# A nanobody against a DUF721 protein

The target is a DUF721 domain-containing protein from Pseudomonadota. Its site consists of a helix and a neighbouring strand, with which the nanobody's third binding loop, CDR3, pairs backbone to backbone.

Target sequence: MQRRHHAIPLQQAAQESPSLSSLMNRVHASSERLNAVRSLIPAALRPNVVAGPIEDNSWCLIVHSNAVAAKLRQLVPSLLAHLNTHGLHVASIRIKVQNR

Starting nanobody: EVQLVESGGGLVQPGGSLRLSCAASGFTFGASPFSWVRQAPGKGLEWVATISIRSGTTDYVDSVKGRFTISRDNAKKSLYLQMNSLRAEDTAVYYCAAYAADPNDPDEYKLYRGQGTLVTVSS

Here is the predicted structure of the unmutated complex.
Amino acid sequence: MQRRHHAIPLQQAAQESPSLSSLMNRVHASSERLNAVRSLIPAALRPNVVAGPIEDNSWCLIVHSNAVAAKLRQLVPSLLAHLNTHGLHVASIRIKVQNR
Amino acid sequence: EVQLVESGGGLVQPGGSLRLSCAASGFTFGASPFSWVRQAPGKGLEWVATISIRSGTTDYVDSVKGRFTISRDNAKKSLYLQMNSLRAEDTAVYYCAAYAADPNDPDEYKLYRGQGTLVTVSS
């Protein structure tokens, strides 16, 4: 016999769920890192670089073409060095191409 | 297998000097920037210095500028940190760090770090 008469608010449920809280922290961490390295990315490339997920301390950068990816790969060691020397540690950066 | 092995740490008096070395193997040394990072007792990791791929650009945390010099020798696959005018606050475990593509996955760029070498500055 069920005696439930009201739902727990979504915000309260998210705060009580480690998985949901962890996801929200990862989204924030990804945006923070892209902002931190934005000035290291040539202005012409920036519109084609999107912050992807961080999972297990691995950060994904999404780019929209193979040409942008090729140019970004030359910068990635410097981006990774910058993040790790400015308090925004990640263990790795992965480049993913989404052709559109 | 990527390996980084630090050496040259030890006990030194304030005002003294030490030279740390880092031997690297298992990746293309000349294609990686390198950093020295340190961890003082009970504290988190602190960045100390970075050297570019071509050894032409160096950068240092303000507290070590003018006292520490980072350098590299690509032929010996070695990174160095010359530390002069050492102070008690320089006491830490020092790690070398490399930033390079995974040898088995060229789309993934990783931070690689050694096991560290202890520097103690004490009277």

Every structure and every shift in binding described here comes from computation, not experiment. Residues are numbered sequentially along each chain, without an antibody numbering scheme. Each trial mutates the parent, meaning the best design so far, and is compared with it.

## The binding loops and the target's strand

Problem 1. What does T50R+E108S do to binding?

Solution. Predicted affinity is much lower. In the parent, CDR3's Glu108 forms a salt bridge with target Arg94 and a hydrogen bond with Ser92, while CDR2's Thr50 grazes target Thr85. Serine gives up the charge and arginine may crowd the helix, but the variant has no reliable pose and the two effects cannot be separated.

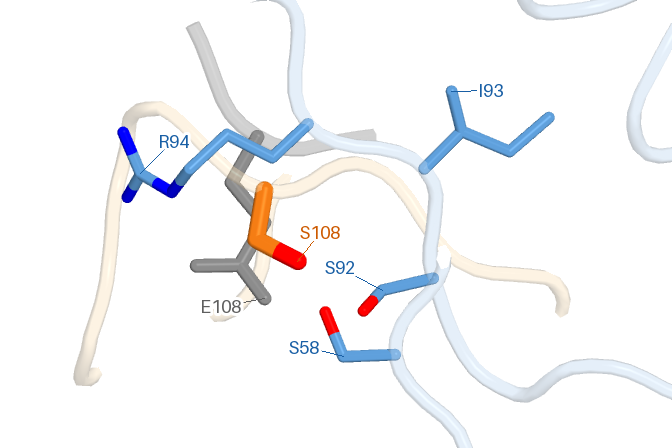
E108S laid onto the parent's pose, with the old side chain gray, the new one orange, and target Ser58, Ser92, Ile93 and Arg94 blue. Throughout, dashed lines are the polar contacts of just the one model drawn; only those that persist from model to model count as bonds in the text.

Problem 2. How does P33A+Y109L fare?

Solution. The pair is expected to hurt greatly. Pro33 in CDR1 rests against target Pro77. Tyr109 in CDR3 covers target Arg73, Val76 and Pro77 while its backbone pairs with Ile93. Smaller side chains may leave this patch poorly covered, though their contacts cannot be modelled with confidence.

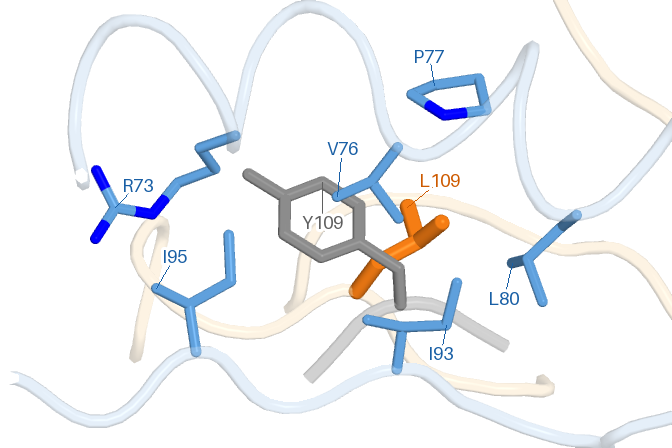
Y109L among target Arg73, Val76, Pro77 and Ile93.

Problem 3. What follows from D105N?

Solution. It is predicted to weaken binding. CDR3's Asp105 forms a salt bridge with target Arg94, whereas the variant has no dependable pose. Asparagine is similar in shape but neutral, which suggests that the charge matters.

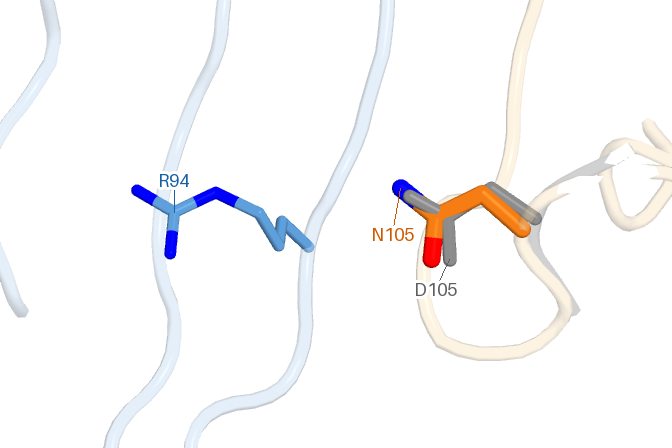
D105N beside target Arg94.

Problem 4. How does T50N+Y109L compare with the parent?

Solution. It is predicted to be severely damaging. The mutations replace Thr50, at the edge of target Thr85, and the Tyr109 ring lying on the helix, leaving the binder's placement uncertain. Leucine 109 is a suspect shared with trial 2, but neither trial isolates it.

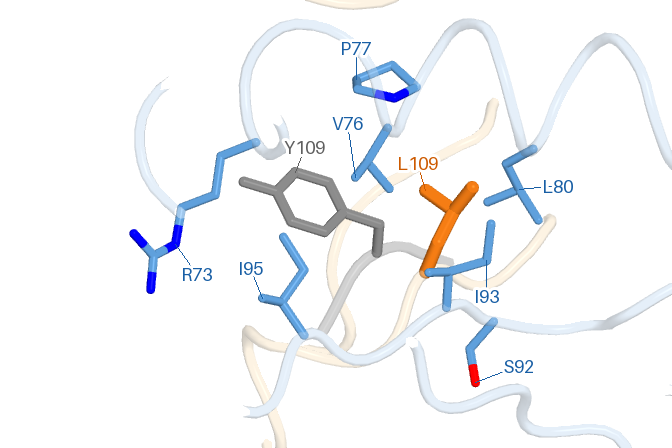
Y109L laid onto the parent's pose, near target Arg73, Val76, Pro77 and Leu80.

Problem 5. What is the effect of Y109K alone?

Solution. Predicted affinity falls steeply, and no convincing complex emerges. Lysine probably cannot reproduce the ring's broad contact with target Val76 and Pro77, and it would bring a positive charge close to target Arg73.

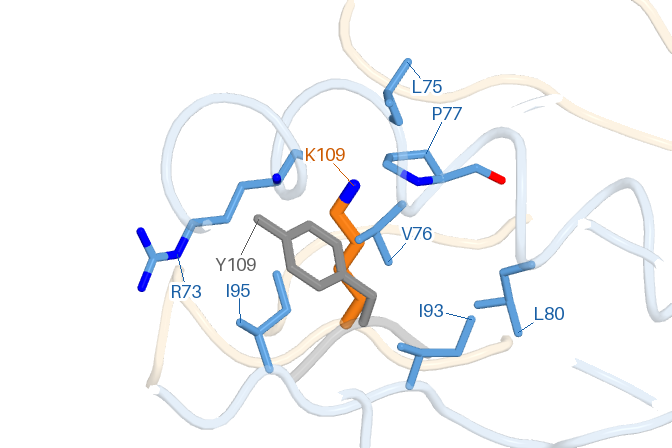
Y109K laid onto the parent's pose, near target Arg73, Val76 and Pro77.

## Along the target's helix

Problem 6. What does S35N do?

Solution. This mutation is expected to hurt. CDR1's Ser35 only brushes target Thr85. There may be too little room for the larger asparagine, but without a trustworthy pose the contacts do not settle the cause.

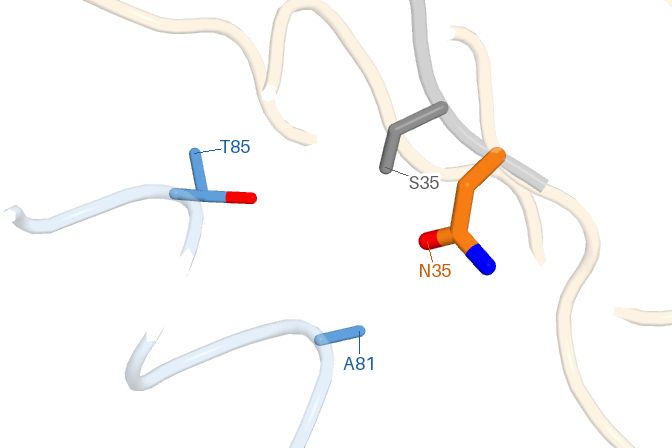
S35N near target Ala81 and Thr85.

Problem 7. How does D107G fare?

Solution. It is predicted to be strongly deleterious. CDR3's Asp107 links both parts of the site, through a salt bridge to target Arg73 on the helix and a backbone hydrogen bond to Ile95 on the strand. Glycine removes the charge and may loosen the loop; the variant cannot be placed reliably.

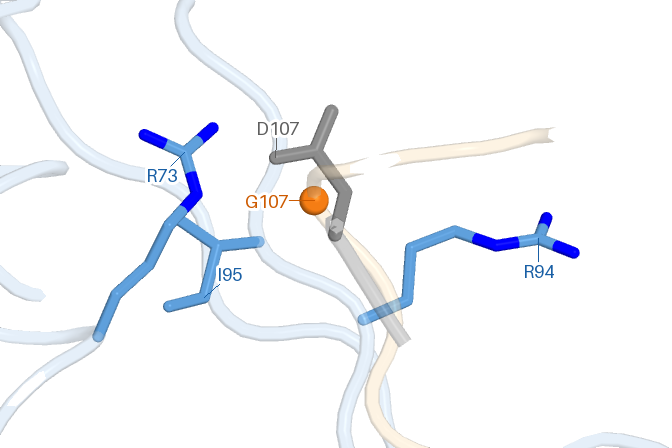
D107G with target Arg73, Arg94 and Ile95.

Problem 8. What happens with Y99N+K110S?

Solution. Predicted affinity is far lower. In CDR3, Tyr99 lies across target Pro77, Leu80, Ala81 and Asn84, and Lys110 leans on target Ser92. Losing the ring's wide footprint is a plausible cause, although the new pose is unresolved and either mutation could contribute.

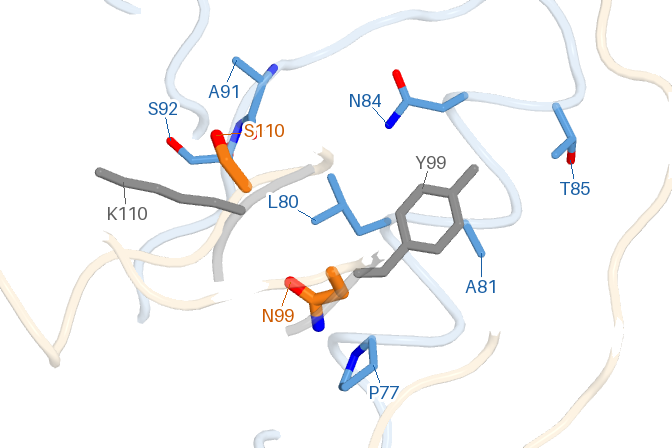
Y99N+K110S laid onto the parent's pose, near target Pro77, Leu80, Ala81, Asn84 and Ser92.

Problem 9. What is the effect of T50Q+K110M?

Solution. The pair is predicted to weaken binding greatly. Glutamine adds bulk where Thr50 skims target Thr85, and methionine removes Lys110's charge beside target Ser92. No clear pose shows which matters. Every Thr50 replacement so far fares badly, but always alongside another mutation.

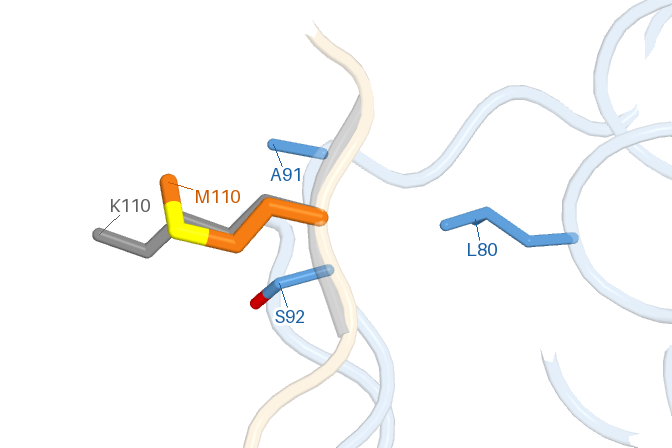
K110M near target Leu80, Ala91 and Ser92.

## CDR2 and the ends of CDR3

Problem 10. What does R54P+T57S do?

Solution. It is predicted to be beneficial, and both mutations enter the parent. Neither CDR2 position touches the target consistently, before or after. Elsewhere, Tyr99 loses its packing with target Asn84, as does Lys110 with target Ser92. The contacts do not explain the gain; proline might steady the loop.

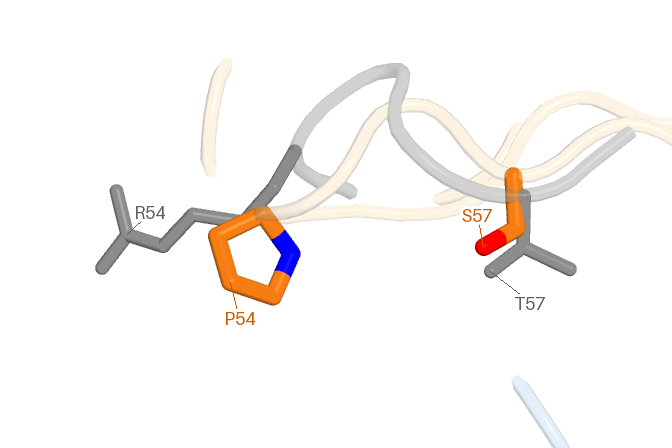
R54P+T57S, with the old binder laid onto the new pose and no target residue close enough to draw.

Problem 11. How does L111Q fare?

Solution. Predicted affinity is much higher, and Gln111 is carried forward. Leucine at this CDR3 position presses against target Asn84, whereas glutamine lightly touches Leu80, Asn84, His89 and Ala91. Binder Tyr99 also regains its contact with Asn84. A flexible amide may suit this partly polar edge and let the ring settle.

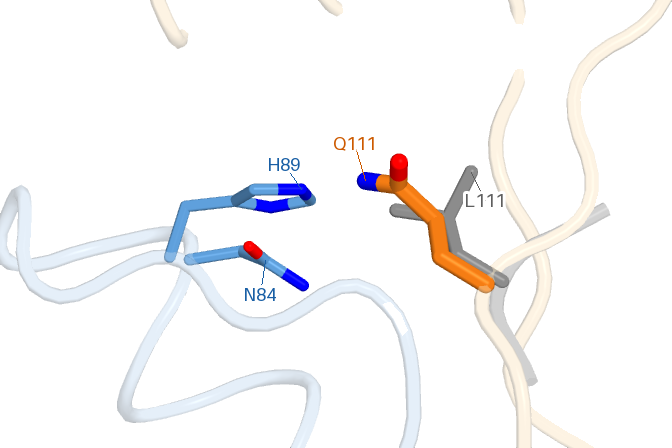
L111Q beside target Asn84 and His89.

Problem 12. What follows from Y99D?

Solution. It is expected to hurt badly. The parent's Tyr99 spans target Pro77, Leu80, Ala81 and Asn84, while the variant finds no credible pose. A short, charged side chain probably suits this largely nonpolar face poorly. Unlike trial 8, this one isolates position 99.

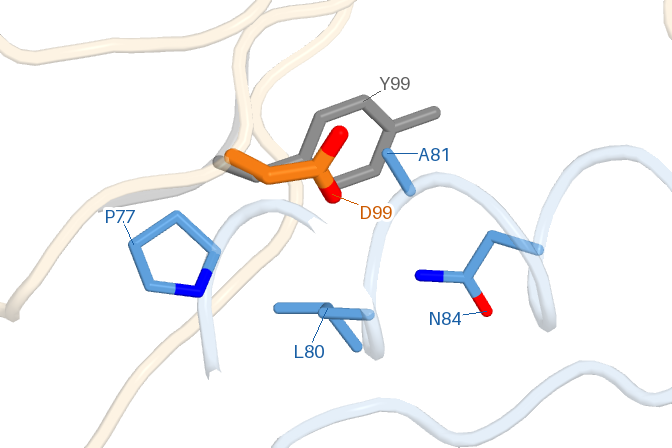
Y99D with target Pro77, Leu80, Ala81 and Asn84.

Problem 13. How does I53Q+Q111T compare with the parent?

Solution. The combination is predicted to be very damaging. CDR2's position 53 loses a faint contact with target Ser78, while Thr111 gains a hydrogen bond to target Asn84 and a backbone bond to Ala91. These contacts do not account for the drop: added hydrogen bonds need not mean a better design.

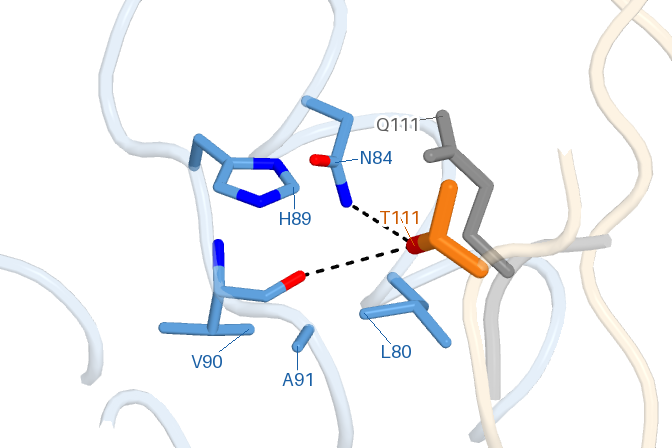
Q111T near target Leu80, Asn84, His89 and Ala91.

## CDR3 between helix and strand

Problem 14. What happens with F34M+Y109F?

Solution. The pair is predicted to strengthen binding, and both mutations join the parent. CDR1's position 34 makes no lasting target contact in either form. Phe109 keeps tyrosine's contacts and, along with Asp107, now packs against target Ile95. Dropping the hydroxyl may fit the ring better to this nonpolar patch, although Met34 could contribute indirectly.

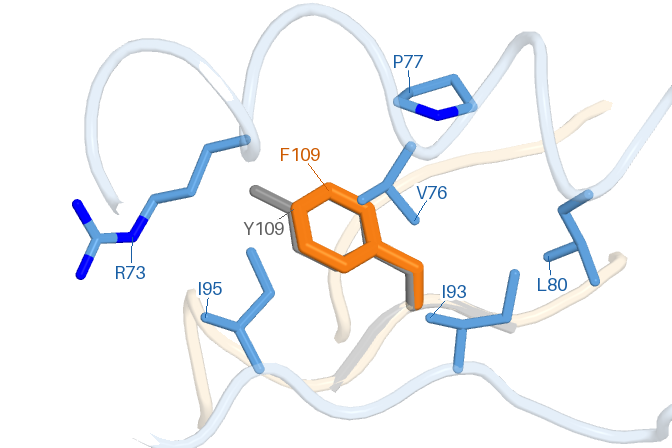
Y109F among target Arg73, Val76, Pro77, Ile93 and Ile95.

Problem 15. What is the effect of D107T?

Solution. Predicted affinity drops sharply. Asp107's links to target Arg73 and Ile95 disappear, the pose shifts, and Thr107 lies against target Asn35 instead. Together with D107G, this suggests that aspartate helps hold the loop at the site.

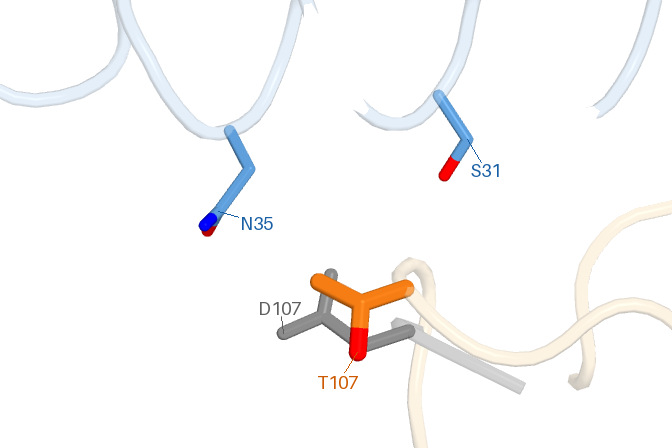
D107T near target Ser31 and Asn35, with the old binder laid onto the new pose.

Problem 16. What does D107N+Q111L do?

Solution. It is predicted to be highly deleterious. The binder adopts a different pose: position 107 leaves target Arg73 and Ile95 to hydrogen-bond with Asn35, and position 111 moves from around target Asn84 to Leu10. The lost charge may be responsible, but the pair also reverses the favorable mutation of trial 11.

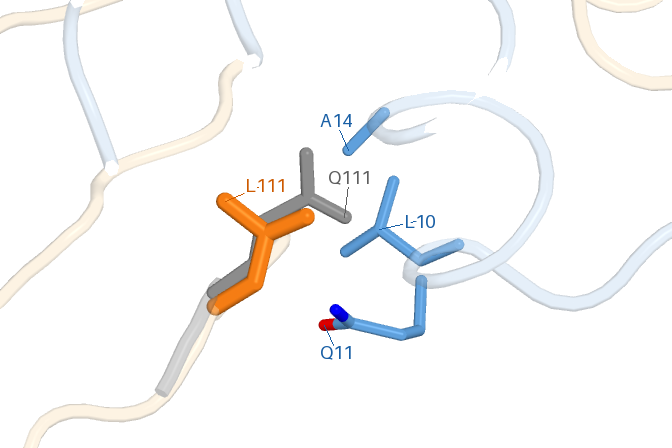
Q111L near target Leu10, Gln11 and Ala14, with the old binder laid onto the new pose.

Problem 17. How does F109I+K110V fare?

Solution. This pair is expected to hurt considerably. Ile109 retains target Val76, Pro77 and the backbone bond to Ile93, but loses Arg73 and Ile95. Val110 sits more firmly on target Ser92 than lysine does, and Gln111 gains a backbone bond to target Ala91. However, Tyr99 and Asp107 lose their packing with target Asn84 and Ile95, respectively. Isoleucine probably lacks the ring's reach, though valine may share the blame.

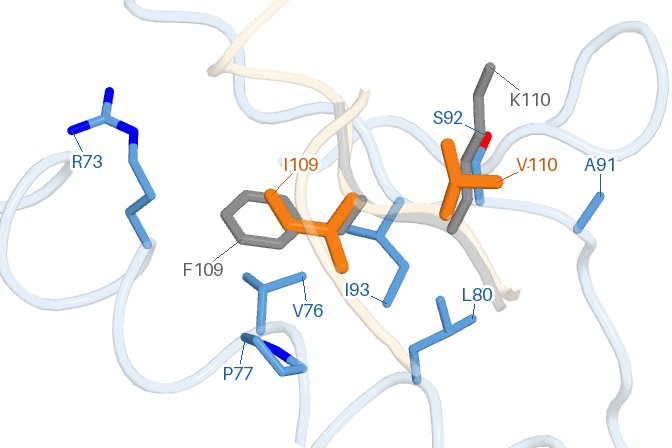
F109I+K110V with target Arg73, Val76, Pro77, Ser92 and Ile93.

## The whole interface

The best design carries F34M+R54P+T57S+Y109F+L111Q, and its predicted affinity is far higher than that of the starting nanobody.

Final sequence: EVQLVESGGGLVQPGGSLRLSCAASGFTFGASPMSWVRQAPGKGLEWVATISIPSGSTDYVDSVKGRFTISRDNAKKSLYLQMNSLRAEDTAVYYCAAYAADPNDPDEFKQYRGQGTLVTVSS

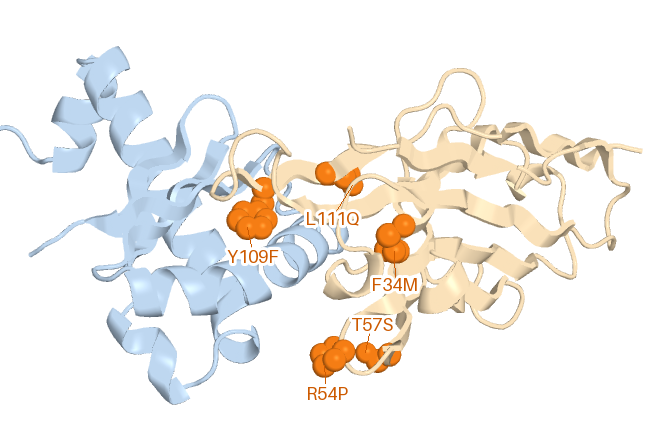
The final complex, with the target pale blue, the binder pale orange, and side chains that differ from the start as orange spheres.

In this confidently modelled complex, CDR3 carries most of the interface. Binder Pro33 supports it against target Pro77, Ser78 and Ala81, while framework Trp47 packs against target Thr85 and binder Thr50 hydrogen-bonds to that same residue.

The predictions favor aromatic rings at binder positions 99 and 109 to cover the helix, with the backbones of 107 and 109 paired to the target's strand. They also favor acids facing the target's arginines: Asp107 for Arg73, and Asp105 and probably Glu108 for Arg94. At the edge, position 111 does better with glutamine than with leucine. They argue against neutralizing those acids, replacing either ring with a nonaromatic side chain and, less certainly, enlarging binder Ser35 or Thr50.